# Editing an antibody against a DUF1486 family protein

The target, a DUF1486 family protein or one domain of it: MTDYAERVHEYYDAVDADRIDDLLDLFADDVVYDRPGQPPIEGKAELEAFYREGRPLEDGSHTVHDVLVDGSRAAVRGTFSGVQDGEDVEFGFADVHVFEDGRIAERYTYTDRDTV

The starting antibody Fv: VH: EVKLHQSGAELVNPGASVKISCKAPGYSSNLPLAEWVKQRPGHGLEWIGEIHANFGFTNYNEKFKDKATFTADTSSNTAYMQLSSLTSDDSAVYYCAKMQFKYWGQGTTVTVSS VL: DIELTQSPSSMYASLGERVTITCKASQDIYNKVNWFQQKPGKSPKTLIYHTDKLMDGVPSRFSGSGSGQDYSLIISSLEFEDMGIYYCLQGTIVPFTFGGGTKLELK

Modelled complex:
Amino acid sequence: MTDYAERVHEYYDAVDADRIDDLLDLFADDVVYDRPGQPPIEGKAELEAFYREGRPLEDGSHTVHDVLVDGSRAAVRGTFSGVQDGEDVEFGFADVHVFEDGRIAERYTYTDRDTV
Amino acid sequence: EVKLHQSGAELVNPGASVKISCKAPGYSSNLPLAEWVKQRPGHGLEWIGEIHANFGFTNYNEKFKDKATFTADTSSNTAYMQLSSLTSDDSAVYYCAKMQFKYWGQGTTVTVSS
Amino acid sequence: DIELTQSPSSMYASLGERVTITCKASQDIYNKVNWFQQKPGKSPKTLIYHTDKLMDGVPSRFSGSGSGQDYSLIISSLEFEDMGIYYCLQGTIVPFTFGGGTKLELK
């Protein structure tokens, strides 16, 4: 139980630090990552391309305000701060991480940017 | 560089309330998260809490949940902290911060007369 | 609450000296450490965020490092304008907490 909350913190540390190899090791090979307004990312090869080349946001930092764990699922409420097109951006987010065999098999992101 | 502007110094009587503002002028979008920090002479820094204006959530340090109330006006890009039932222990400099503490306001000194 | 213990609480240093200030957390804080400087009567100025990332306009003589529970701020060659009080801050686990500060004075 506490391992999934720790895994969540490890995810945000790795992505914020741009430690892409460590980040990718947290995911299952057949991961699905679904984000608002985008087709799902499927499999670790697509996920690696996304994190190395495809992210629209730079210099990111995630503040985790809540982590709720139930079984193999962790829900996160947080705030993202970063840079987009040379300007500071900040938005609220929710992530759901679904774990299989201790690795992230599914990830869903929701943001507040649609409603500003 | 982002410059956060806070409202001016307050001298108030015990039992009164004050409302401190924090604004990030010149941004094209709202900076929805504001952090609030208390600094007393000789007592260091204490996190009071935060507000996320777009989601409408607040997190209060338990020590301050009966002392501080956060609000925001997204149309003016302004965050507010109200301090209630003031005592001499509330005399301090209060800071806002944004972008996860990358940027700090200039501070608002609150002095509670005894 | 996570305790951040800064060392030393104060120090004297000479111009050109290498200065190291440490921040020890009571538990893992997953590298979300900021360092900021405060001069007398002034507001805080963030120097380092996310353990080792330098804010724009901060001189390259400042650097940060660490992981787990142990973090450091380093000034490679002290300059006169570096005098002031330095604080660490963990932004990982609510309530967010600050170190007690390190006062840096010219010897």

The site runs from a helical edge bearing His9, Asp13 and Asp16, across strands carrying Thr63, Thr79 and Glu90, with Asp59 and Asp112 in flanking loops. Antibody residues are marked HC (heavy chain) or LC (light chain) and numbered sequentially along each chain; unmarked residues belong to the target.

All structures and binding effects here are computed, not measured. Each round edits the best design so far, called the parent.

## The helical edge and neighboring strands

What does LC N31E do in CDR-L1? The modelled interface deteriorates, and the parent stays. LC Asn31 rests against Asp13 and hydrogen-bonds to it, whereas the variant has no reliable pose. A likely cause is repulsion between the new glutamate and Asp13.

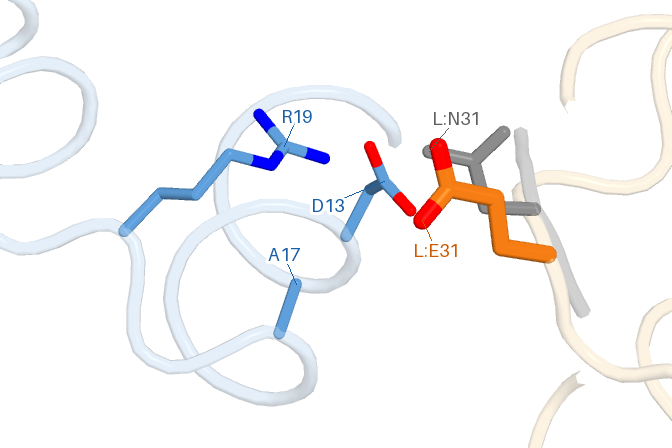
LC N31E near Asp13, Ala17 and Arg19, with the old side chain gray, the new one orange and target residues blue. Throughout, dashed lines are the polar contacts of just the one model drawn; the discussion ignores those that don't recur across predictions.

How does the neighboring edit LC K32T fare? It makes the modelled interface worse and is dropped. LC Lys32 hydrogen-bonds to Thr63 and the His62 backbone. The variant cannot be placed with confidence, but threonine is probably too short to reach those partners.

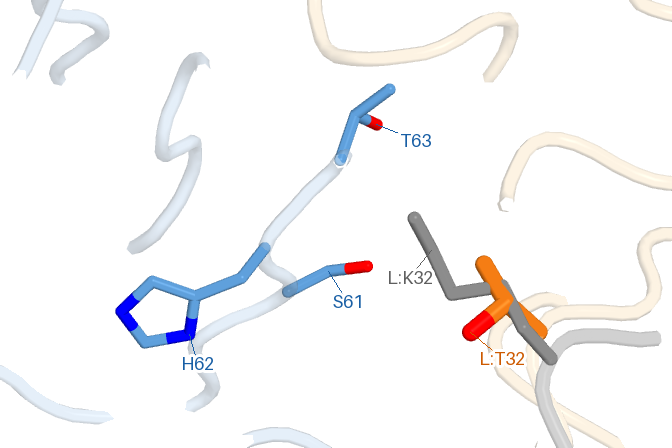
LC K32T beside Ser61, His62 and Thr63.

What happens with HC F57L and LC Y30D together? The modelled interface deteriorates sharply, so neither is kept. In the parent, HC Phe57 lies against Arg77 and LC Tyr30 against His9. Both rings go, and a carboxylate arrives near an acidic helix. Either edit could be responsible, and no dependable pose emerges to tell them apart.

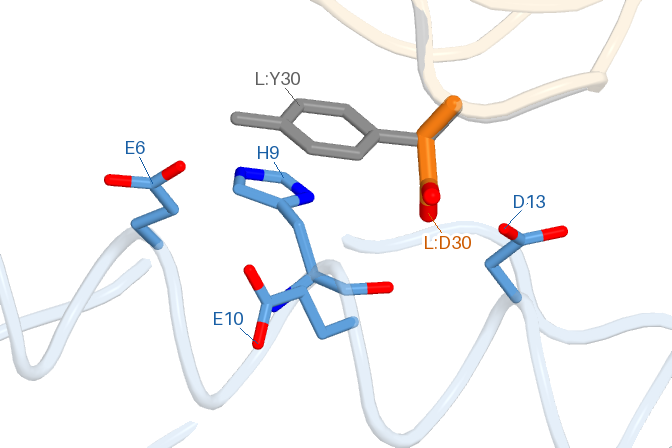
LC Y30D near Glu6, His9, Glu10 and Asp13, with the variant overlaid on the parent's pose.

And HC L33N paired with LC K53N? The modelled interface is much poorer, and the starting design remains the parent. HC Leu33 packs against Thr79 while its backbone bonds to Glu90. LC Lys53 forms a salt bridge with Asp59 and bonds to the Asp16 backbone. The variant's pose is uncertain, but asparagines would plausibly give up both nonpolar packing and charge pairing.

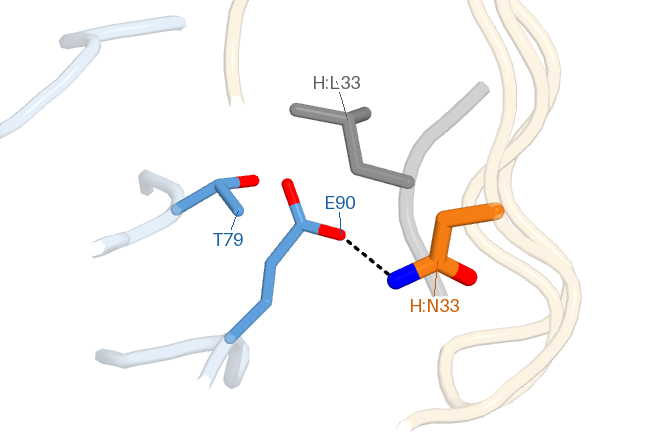
HC L33N next to Thr79 and Glu90.

## The heavy-chain loops around Glu90 and Asp112

What comes of HC L33I with LC F96Q? The modelled interface improves, and both edits carry forward. HC Ile33 keeps the Thr79 contact and packs against Glu90, though the backbone bond is gone. LC Gln96 only grazes Thr63, where phenylalanine packed. Nearby, HC Asn30 gains a backbone bond to Glu90 and HC Leu31 meets Val89, while HC His52 trades Thr79 for Asp112. A better-seated CDR-H1 may explain the gain, though neither edit is tested alone.

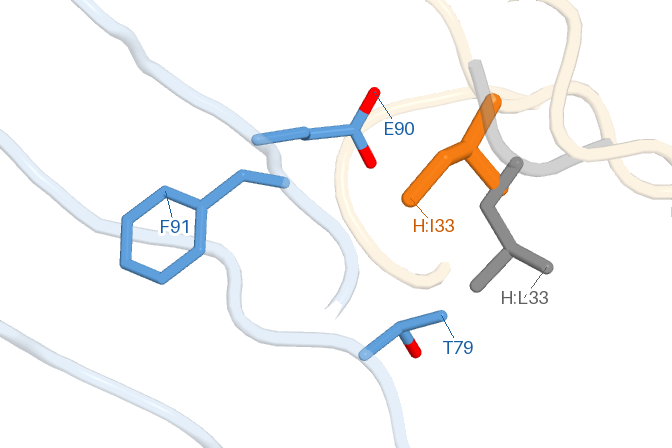
HC L33I among Thr79, Glu90 and Phe91.

Where do HC N30S and HC M99Y lead? The modelled interface deteriorates, and both are discarded. HC Asn30 and HC Met99 each bond to Glu90 through their backbones, and the methionine also fits against Ser81, Gly82, Asp88 and Glu90. No trustworthy pose results. A rigid ring may fit poorly where a flexible chain lay, but the serine could also contribute.

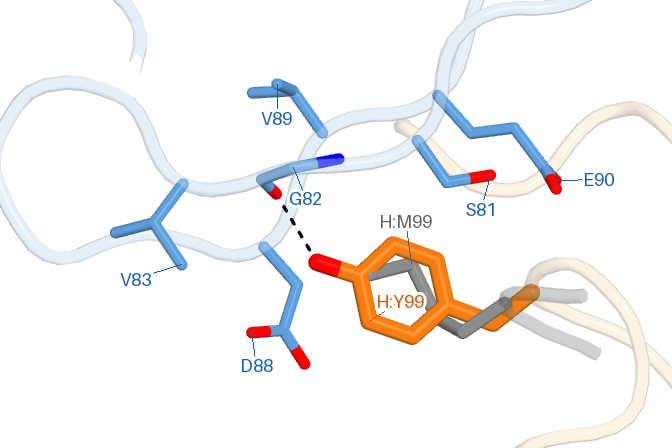
HC M99Y near Ser81, Gly82, Asp88, Val89 and Glu90.

What about HC N30T with HC N54Y? This pair worsens the modelled interface and is set aside. HC Thr30 loses the backbone bond to Glu90, and HC Leu31 lets go of Asp88, Val89 and Glu90. HC Tyr54 only brushes Asp112, where asparagine had no stable contact. A few contacts appear elsewhere, apparently too little to offset the loosened CDR-H1.

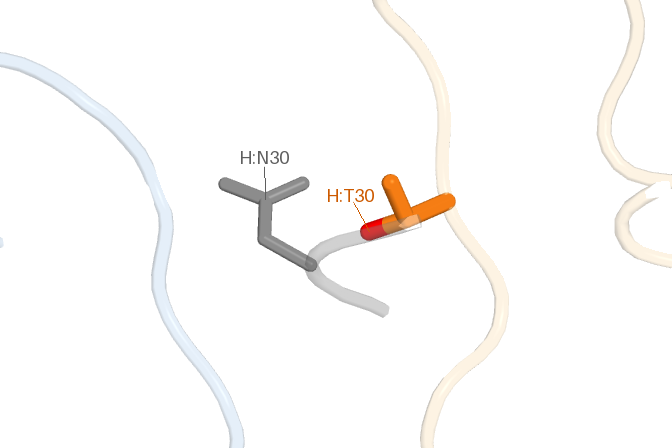
HC N30T, with the parent overlaid on the new pose and no target residue close enough to draw.

How does HC N54R work alongside LC G91T? The modelled interface improves, making this the parent. The edited positions explain little: HC Arg54 has no lasting contact, and LC Thr91 keeps glycine's backbone bond to Thr63. Elsewhere, salt bridges form from HC Lys98 to Glu90 and from LC Lys32 to Asp16, and HC Ile33 gains a backbone bond to Glu90. These may outweigh losses such as the HC Tyr103 bond to Asp88.

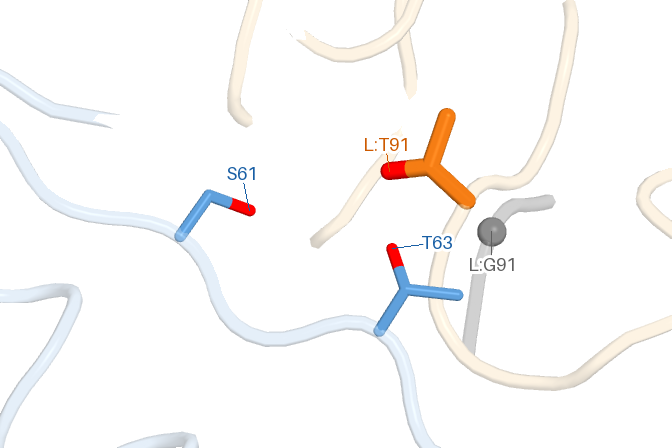
LC G91T beside Ser61 and Thr63.

What does HC H52N change in CDR-H2? The modelled interface gets better, and the edit is adopted. Asparagine keeps histidine's hydrogen bond to Asp112 without its packing, and HC Arg54 now lies against Asp112 and forms a salt bridge. The smaller residue seems to make room for its charged neighbor.

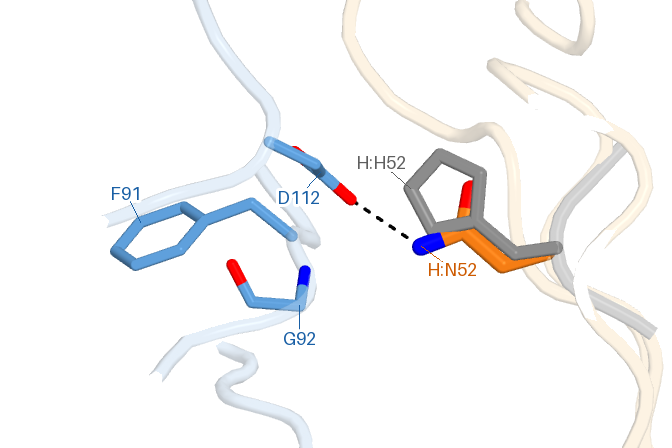
HC H52N near Phe91, Gly92 and Asp112.

## The light-chain loops from Asp13 to His65

How does LC N31H turn out? It improves the modelled interface and joins the parent. Histidine hydrogen-bonds to Asp13 just as asparagine does, so the contacts do not explain the gain. Unlike the glutamate tried earlier, both can donate a hydrogen bond without bringing negative charge.

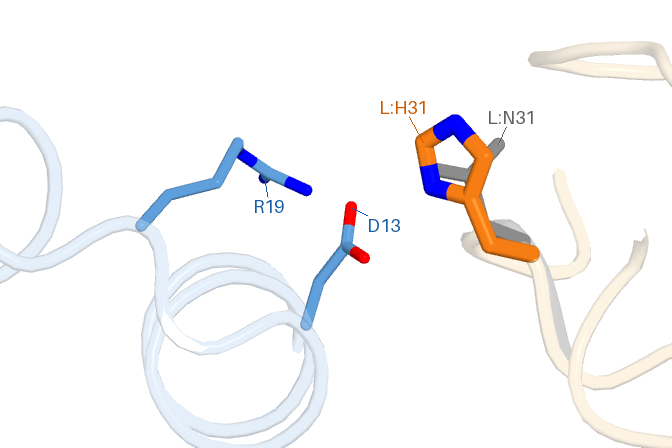
LC N31H next to Asp13 and Arg19.

What is the effect of LC V94T in CDR-L3? The modelled interface is essentially unchanged, so the parent keeps valine. Both residues pack against His65 and bond backbone to backbone with Val64. Their similar branched shapes probably make them interchangeable here.

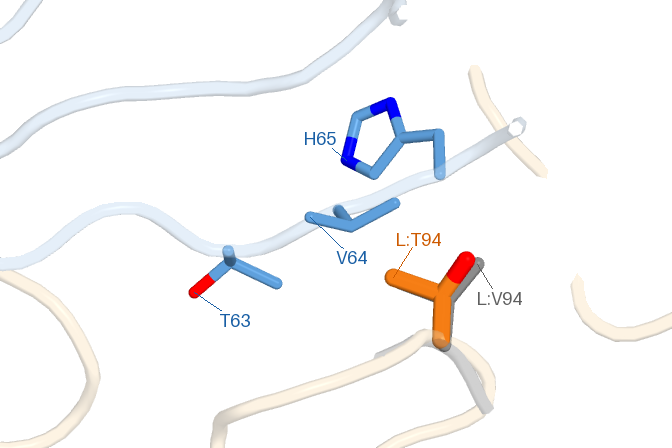
LC V94T beside Thr63, Val64 and His65.

What follows from combining LC Y49F, I93L and V94D? The modelled interface deteriorates, and none is retained. LC Leu93 packs more fully against His9, and LC Asp94 gains a hydrogen bond to His65 but loses the backbone bond to Val64. In the framework, LC Phe49 lacks the hydroxyl that bonded to Asp59 and loses that contact. The salt bridges to Asp59 from HC Lys102 and LC Lys53 also vanish, suggesting that this cluster matters.

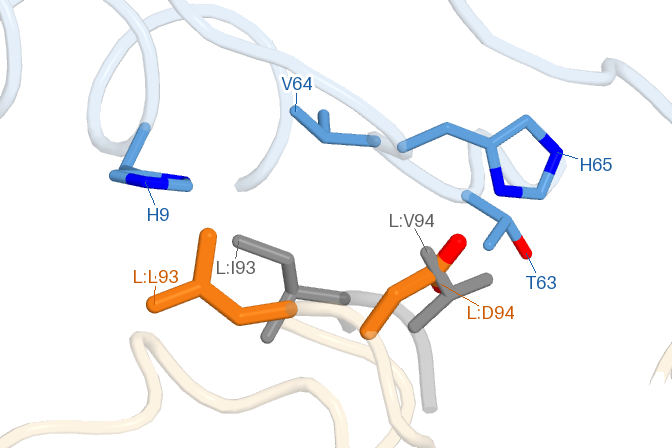
LC V94D and I93L near His9, Thr63, Val64 and His65.

How do HC Y103I and LC Y30V do? They leave the modelled interface worse, and the parent stands. HC Tyr103 only skims Asp88, while LC Tyr30 covers His9 and Asp13; neither replacement holds a contact. HC Lys98 also loses its bridge to Glu90, and HC Met99 leaves Ser81 and Gly82. The smaller side chains may cost both direct packing and support for CDR-H3.

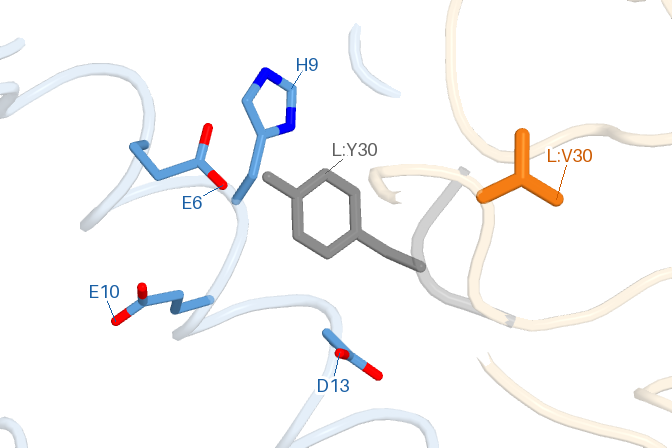
LC Y30V near Glu6, His9, Glu10 and Asp13.

## Both chains across the sheet

What does HC N30T do on its own? The modelled interface holds about level, and asparagine stays. Threonine preserves the Val89 packing and the backbone bond to Glu90. This hints that the earlier setback involved HC N54Y, although the parent has changed since then.

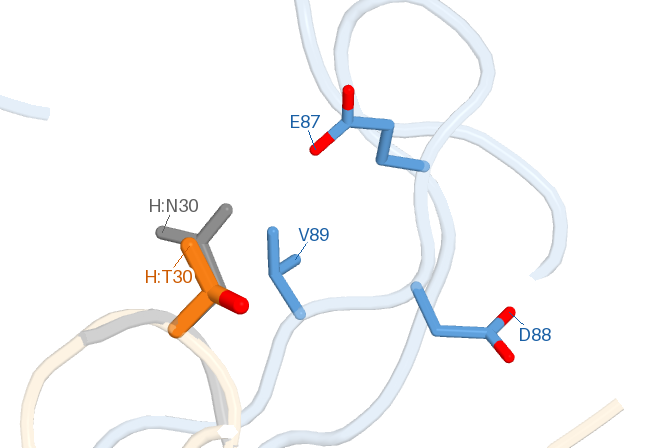
HC N30T beside Glu87, Asp88 and Val89.

What happens when HC F55D joins LC T92V and V94T? The modelled interface improves, and all three are carried forward. Both light-chain positions keep their backbone bonds to Val64. HC Asp55 replaces packing against Asp112 with a nearby like charge, and HC Arg54 now sits close to the similarly charged Arg113, so the contacts offer no explanation. LC V94T alone was neutral, which points to the other edits or the combination.

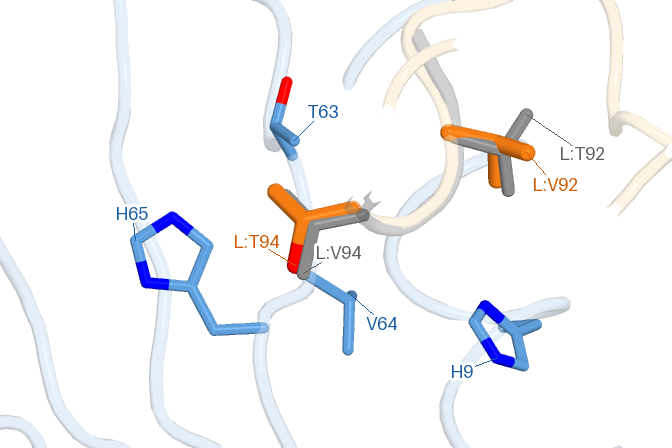
LC T92V and V94T near His9, Thr63, Val64 and His65.

What results from HC L31I, HC Q100D and LC Y30N? The modelled interface deteriorates badly, and the edits are dropped. HC Ile31 keeps leucine's contacts. HC Gln100 packs against Ser81 and bonds to Ser61 and Thr63, but the shorter aspartate retains only a bond to Ser61. LC Asn30 leaves His9 and bonds to Asp13, while LC His31 loses its own bond there. The thinner CDR-H3 network and the missing tyrosine ring are both plausible causes.

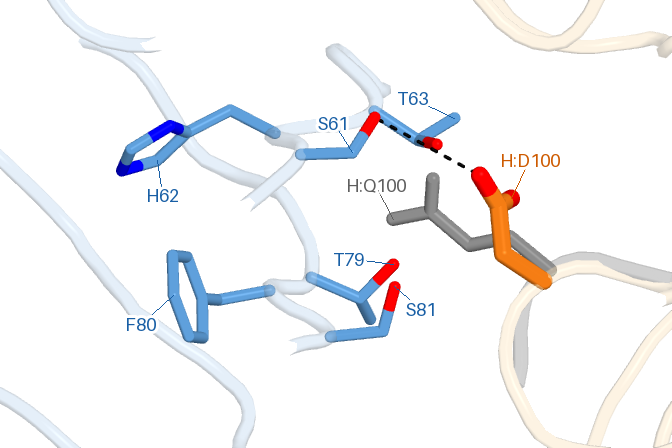
HC Q100D among Ser61, His62, Thr63, Thr79 and Ser81.

## The whole interface

The best design carries HC L33I, H52N, N54R and F55D with LC N31H, G91T, T92V, V94T and F96Q. Its modelled interface is far better than the starting one, and its pose is predicted with confidence.

Its sequence: VH: EVKLHQSGAELVNPGASVKISCKAPGYSSNLPIAEWVKQRPGHGLEWIGEINARDGFTNYNEKFKDKATFTADTSSNTAYMQLSSLTSDDSAVYYCAKMQFKYWGQGTTVTVSS VL: DIELTQSPSSMYASLGERVTITCKASQDIYHKVNWFQQKPGKSPKTLIYHTDKLMDGVPSRFSGSGSGQDYSLIISSLEFEDMGIYYCLQTVITPQTFGGGTKLELK

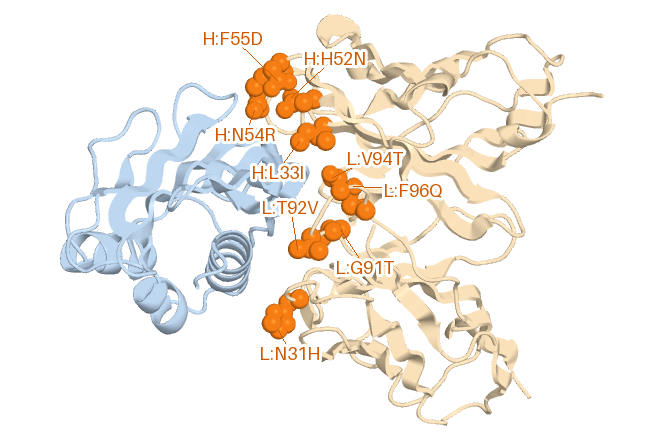
The final complex, with the target pale blue, the antibody pale orange and side chains that differ from the start as orange spheres.

The predictions favor positive charges and hydrogen-bond donors facing this target's acidic residues. LC His31 meets Asp13, LC Lys32 meets Asp16, and HC Lys98 meets Glu90. HC Asn52 and HC Arg54 share Asp112, while LC Tyr49, LC Lys53 and HC Lys102 surround Asp59.

Along the strands, they favor backbone bonds from CDR-H1 to Glu90 and from CDR-L3 to Thr63 and Val64, with some freedom of side chain at HC 30 and LC 94. Packing comes from nonpolar HC Leu31, Ile33 and Met99, while the long, polar HC Gln100 reaches Ser61 and Thr63. An aromatic ring at LC 30 appears to suit His9.

The models argue most directly against an acid at LC 31 or a short side chain at LC 32. With less certainty, since those edits came in groups, they also discourage shrinking LC Tyr30 or HC Gln100, putting a ring at HC 99, and stripping partners from Asp59.